User: The target is a bacterial DUF5666 domain-containing protein.

Target sequence: MKVTGTIERRDLEGGIWQLVADDGKRYTLLGGAKEMKAGARVEVEGTLDEGFGIGMAGPQLRVASVRKL

Starting minibinder: SEEEAIEALDEEDLDELIRQLRIILRKYRYFRRNFGRIFRRIGRARGLSPREVRRLRRENYRKFQRFYRRNYRLLERLLRRKRQQ

The predicted pose of the binder on its target:
Amino acid sequence: MKVTGTIERRDLEGGIWQLVADDGKRYTLLGGAKEMKAGARVEVEGTLDEGFGIGMAGPQLRVASVRKL
Amino acid sequence: SEEEAIEALDEEDLDELIRQLRIILRKYRYFRRNFGRIFRRIGRARGLSPREVRRLRRENYRKFQRFYRRNYRLLERLLRRKRQQ
């Protein structure tokens, strides 16, 4: 799947990256280390793993590619 | 394939993915240890009855276990790959 949004870093959780999609939905990003930059506007293509939807266990997006917008 | 994607990772991407998974799994181990307490706290915050809390807990337990096992297995594969470098 492809998701467009803004990358954020969440320091409270030990420094994980999230994509805040244009519709406001948040995805935890796995991979894509070289493209992770706070505030970057991107399109991420990857595989969705929905998690169990409560708190820190929300959806994960395993990054296949990142396109800077 | 997933295995081909893992083998294509360079050292920096591999290290970062391992780091990310260790953080995620540490949080899952906390959830596993505290599963009942966490859902009771959520129920109190949302005004749910004890019956509603039990239903929510039950519905999420299988999802949690599947999610935990999948991420744990991925980490094991990444660690094996790193030792072979």

All structures and binding outcomes here are computed predictions, not measurements.

The first round changes the binder by I23V+F39Y+R83A: gain, loss, or wash?

Advisor: A predicted wash, so the starting design remains the current lead. The smaller V23 still rests against target G14 and I16, and Y39 keeps an aromatic ring on target I54. Binder position 83 has no stable contact either way.

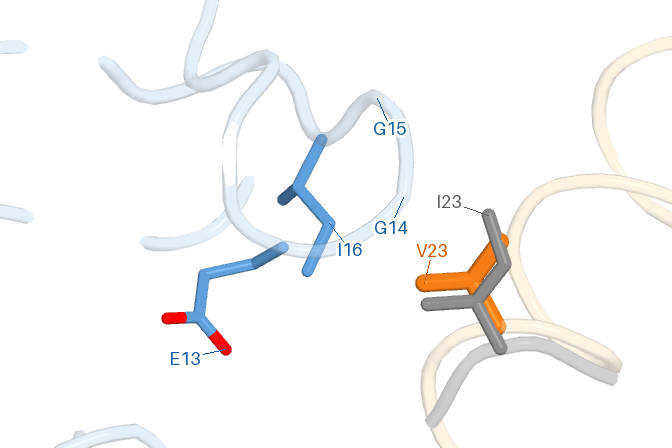
I23V beside target G14 and I16, with the old side chain gray, the new one orange and target residues blue. In every panel, a dashed line is a polar contact in that particular model; some don't hold up in repeat predictions, and the text doesn't count them.

User: How does E2D+L21V+N60D affect binding?

Advisor: Neutrally, by prediction, so the changes are dropped. D2 keeps the salt bridge to target R62. V21 no longer reaches target L30, while D60 trades packing on target F52 for backbone hydrogen bonds to G53 and I54. These effects may cancel.

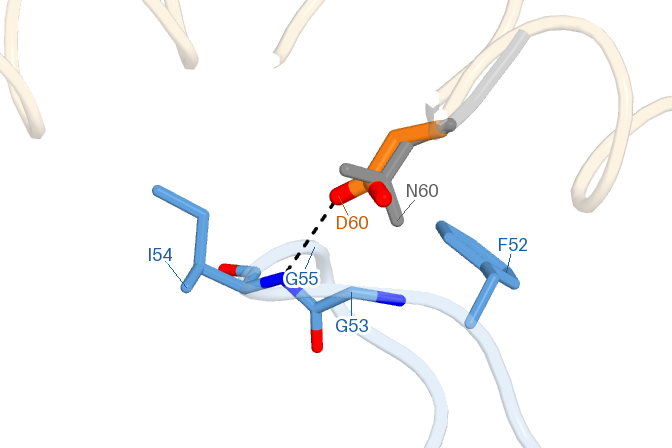
N60D with target F52, G53 and I54.

User: Is E16K+F64L+R70N an upgrade or a downgrade?

Advisor: A predicted downgrade. In the current lead, binder E16 touches target A33, F64 meets target F52, and R70 pairs with target D49. The variant cannot be placed reliably, so lost aromatic packing and charge pairing are only possible causes.

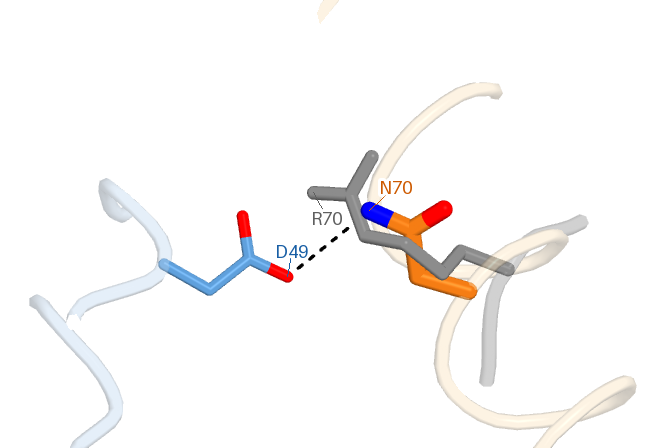
R70N with target D49.

User: Is K27F+F39Y+N60E stronger or weaker than the current lead?

Advisor: About on par in the model, and not kept. F27 gives up the salt bridge to target E13 but lies against L12 and M56, while Y39 and E60 only graze the target. A new salt bridge from binder D13 to target K34 may compensate.

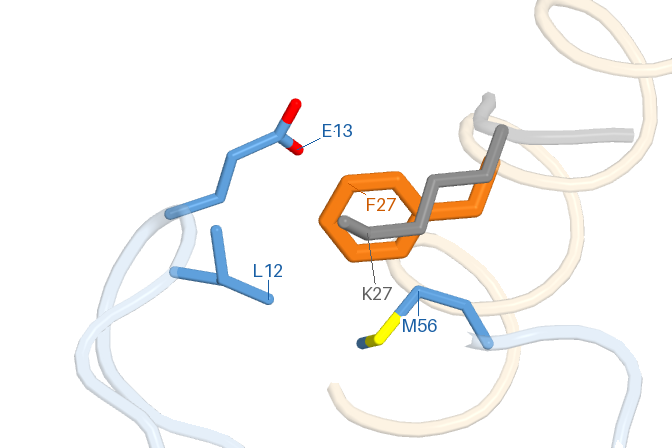
K27F with target L12, E13 and M56.

User: If we make K27R+F31I, do we lose affinity?

Advisor: No, predicted affinity holds, and the current lead stays. Binder K27's contacts with target E13 and M56 loosen, and I31 lacks the ring's packing on target F52 and M56. Binder I23 and F35 pick up target E13 and F52 respectively, perhaps making up the difference.

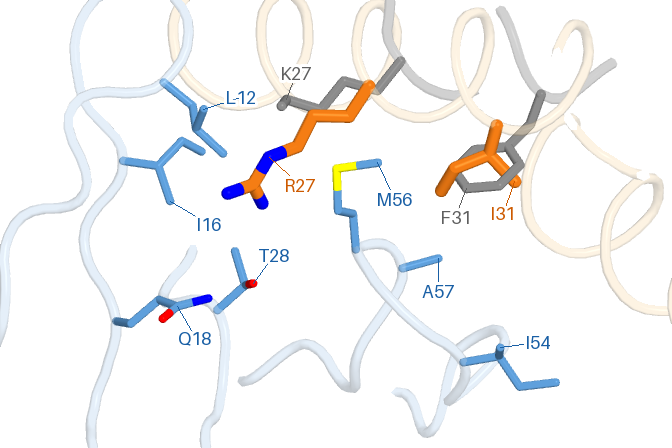
K27R+F31I with target L12, M56 and A57.

User: Is D10L+Q20Y good or bad news for binding?

Advisor: Bad news, as predicted. Leucine cannot keep D10's salt bridge to target K34. Tyrosine may be too bulky where binder Q20 lies on target L30 and hydrogen-bonds to the G31 backbone. No dependable pose emerges to test either idea.

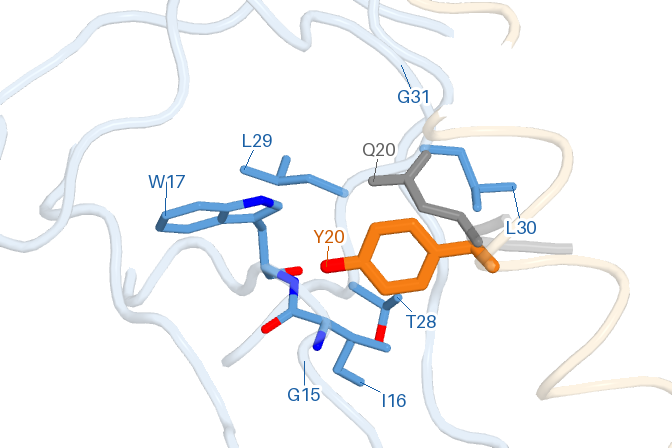
Q20Y laid onto the earlier design's pose, near target L30 and G31.

User: Quick check on K63T+F64V+F67Y: gain, loss, or wash?

Advisor: A predicted loss. Binder K63 and F64 originally contact target F52, and F67 lies against target D49, G51 and Q60. Shorter, branched residues might cover F52 poorly, though the variant's placement is uncertain.

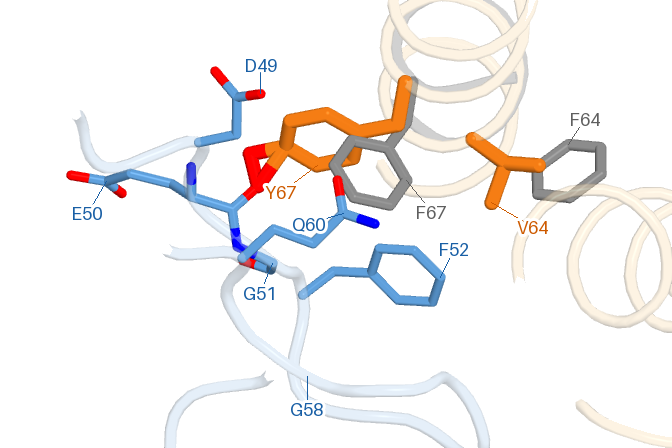
F67Y+F64V with target D49, G51, F52 and Q60.

User: Characterise the effect of I24S+F31W+I42M.

Advisor: Unfavourable: modelled binding suffers. Serine puts a polar group where I24 skims target L30 and M56. The other changes reshape F31, which sits on target F52 and M56, and I42, on target I54. Nonpolar packing may be disrupted, but the new contacts are unresolved.

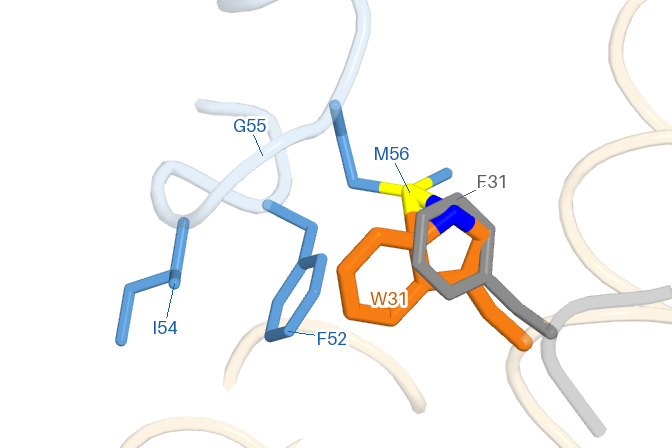
F31W with target F52, I54 and M56.

User: Is I23K+I24L+R70E an upgrade or a downgrade?

Advisor: A computed downgrade, with no trustworthy pose. K23 brings charge to a spot touching target G14 and I16, and L24 reshapes a light contact. E70 puts an acid in place of target D49's salt-bridge partner, which could cause repulsion.

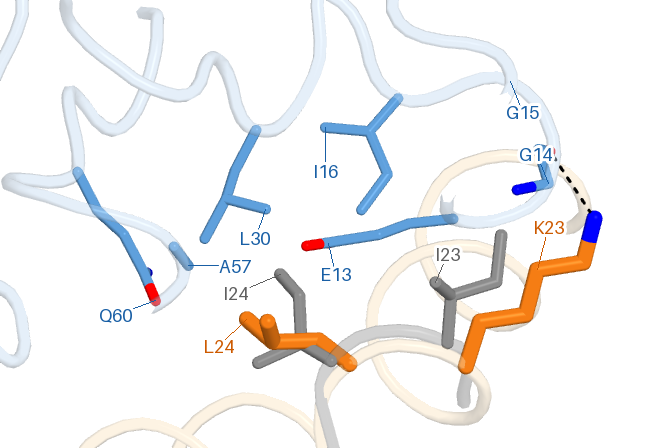
I23K+I24L with target G14, I16, L30 and Q60.

User: Does I24G+F67L bind more strongly or more weakly than the current lead?

Advisor: More weakly, by prediction. Glycine removes a side chain and tends to destabilise helices, while L67 lacks the ring that meets target D49, G51 and Q60. Either could matter, and the bound arrangement is unclear.

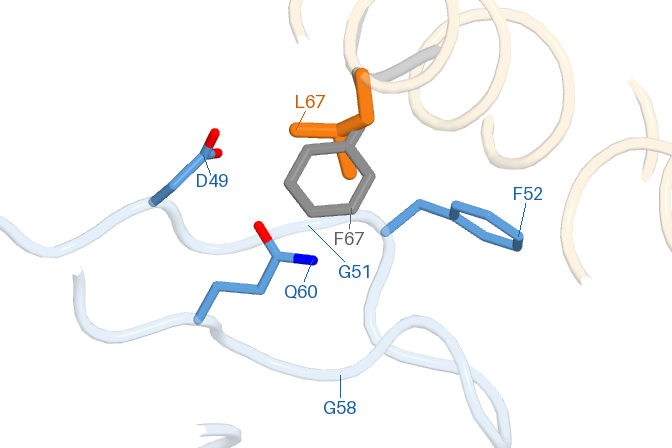
F67L laid onto the earlier design's pose, near target D49, G51 and Q60.

User: Does F39N+F67Y cost affinity?

Advisor: No, predicted affinity is about level, though the pose is doubtful and the starting design still leads. N39 removes a ring from target I54, and Y67 adds a hydroxyl to the ring by target D49. The contacts don't explain this tolerance.

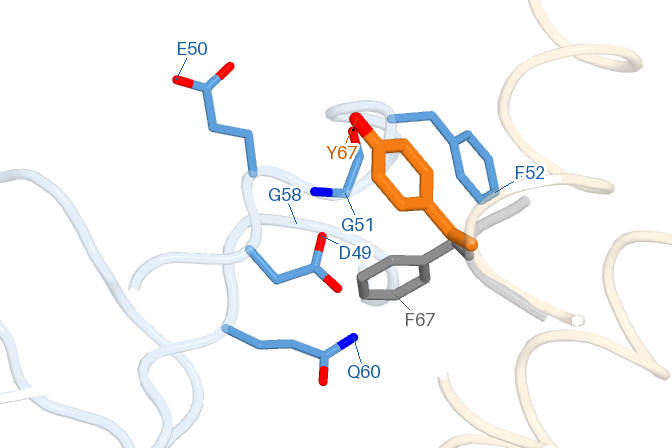
F67Y with target D49, G51 and Q60.

User: Is L17Y+K27R+F67N good or bad news?

Advisor: Good news: predicted binding improves greatly, and this becomes the current lead. Y17 keeps target L30 and extends to G31. R27 stays against target E13. N67 still touches target D49 and adds a hydrogen bond to the E50 backbone, suggesting that a small amide suits this loop. Binder D13 also takes over packing on target A33 and K34. No single change can be given the credit.

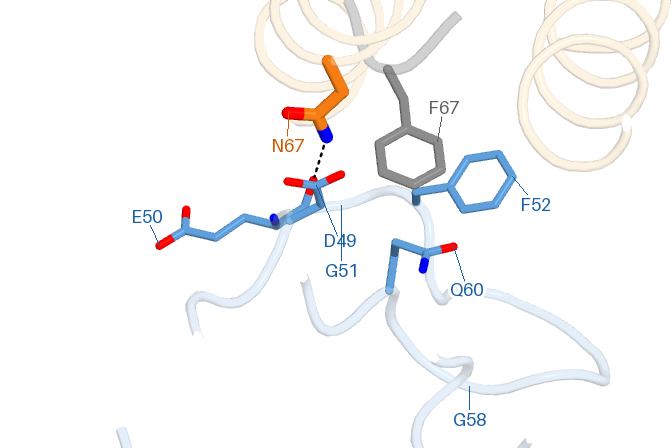
F67N with target D49, E50 and G51.

User: F31I+N60E+N67Q: gain, loss, or wash?

Advisor: A predicted loss. Binder residue 31 shifts from target I54, its partner in the current lead, to F52, M56 and A57, and E60 settles against target F52 and I54. The longer Q67 bonds to the backbone of target D49 instead of E50. Binder I24 loses target L30 and Q60, so the added contacts may come with a poorer overall fit.

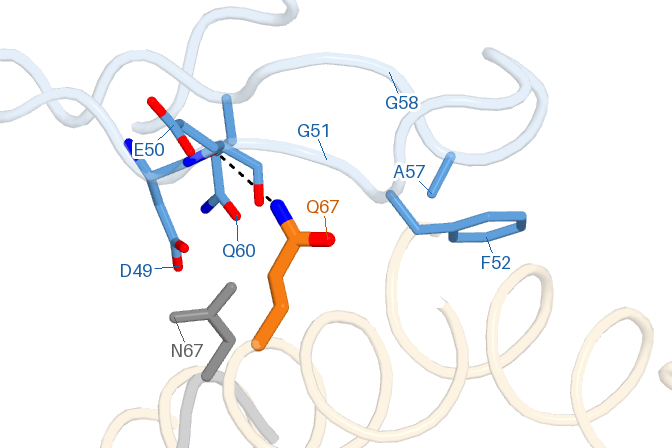
N67Q with target D49 and E50.

User: What does E2D+Y17F+F31L do to binding?

Advisor: It is very unfavourable in the model. D2 still pairs with target R62, F17 retains target L30 and G31 and adds R62, and L31 moves from target I54 to F52. Binder D13 loses target A33 and K34, salt bridge included. That may contribute, but the contacts don't fully explain so large a drop.

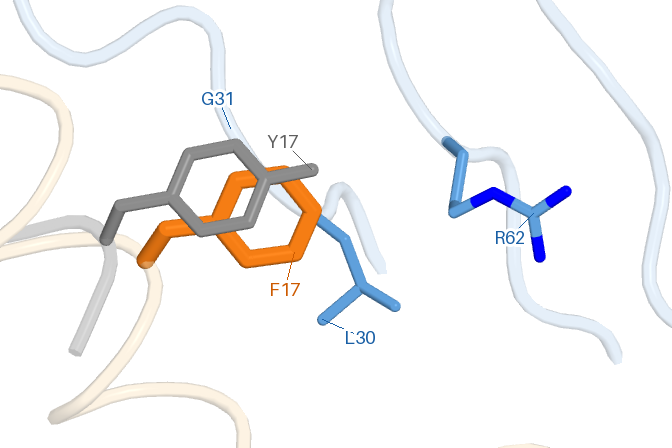
Y17F with target L30, G31 and R62.

User: Is A5M+I24L an upgrade or a downgrade?

Advisor: A predicted downgrade. M5 makes fuller contact with target V63 and A64, but L24 loses target L30, keeping Q60. Covering L30 may be worth more than extra packing from the binder's first helix.

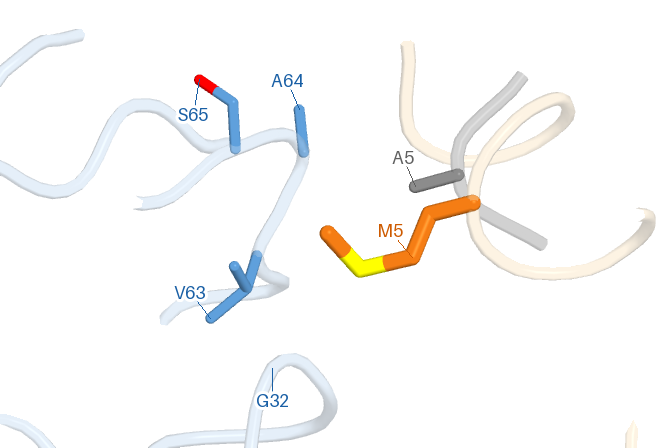
A5M with target V63 and A64.

User: Is I23V+I24F stronger or weaker than the current lead?

Advisor: Stronger by prediction, and both changes carry forward. F24 keeps target L30 and Q60 and also reaches T28 and I54, spanning strand and loop. V23 holds target E13 but loses I16, and binder R19 loses its hydrogen bond to the target G14 backbone. The broad ring plausibly fills the space better, although it is not tested alone.

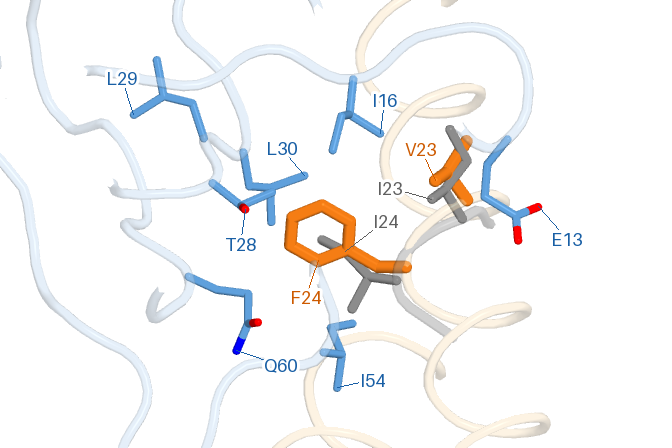
I24F+I23V with target E13, T28, L30, I54 and Q60.

User: If we make A5E+F24E, do we lose affinity?

Advisor: Yes, predicted affinity falls sharply, so the current lead stands. Binder A5 only brushes target V63 and A64, whereas F24 is nestled against target L30 and I54. Burying a carboxylate there is probably costly, but there is no reliable pose to confirm it.

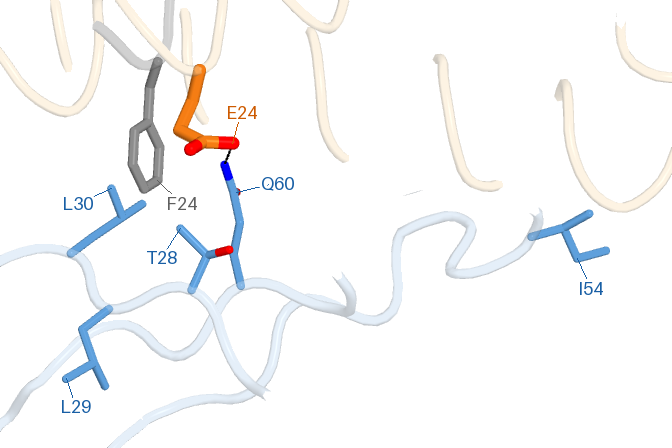
F24E with target T28, L30, I54 and Q60.

User: Which design is best overall?

Advisor: The one carrying L17Y+I23V+I24F+K27R+F67N. It is predicted to bind far better than the start, with a confidently modelled interface.

Final sequence: SEEEAIEALDEEDLDEYIRQLRVFLRRYRYFRRNFGRIFRRIGRARGLSPREVRRLRRENYRKFQRNYRRNYRLLERLLRRKRQQ

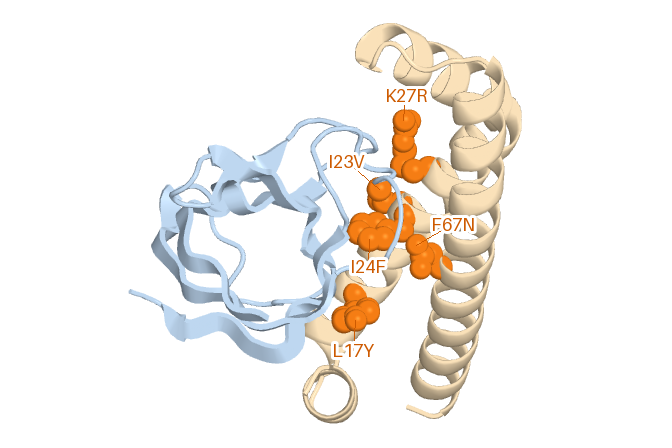
The final complex, with the target pale blue, the binder pale orange and side chains that differ from the start as orange spheres.

User: What does this target want from a binder?

Advisor: The predictions favour a nonpolar centre on the binder's second helix. Binder Y17, L21 and an aromatic F24 cover target L30, beside Q20, whose amide bonds to the target G31 backbone. Binder F24, Y28 and F31 gather around target I54, while binder F39, I42 and L56 meet target F52.

Around this centre they favour complementary charges: binder acids E2 for target R62 and D10 and D13 for target K34, then binder R26 and R27 for target E13 and R66 for target E50. Short amides at binder N60 and N67 hydrogen-bond to the target's loop backbone.

They disfavour variants with glycine, serine, glutamate or leucine at binder position 24, a bulky ring at 20, a smaller residue at 64, or replacements for Y17, F31 and N67 once those occur together. Each of these comes bundled with other changes, so the individual warnings remain inferences.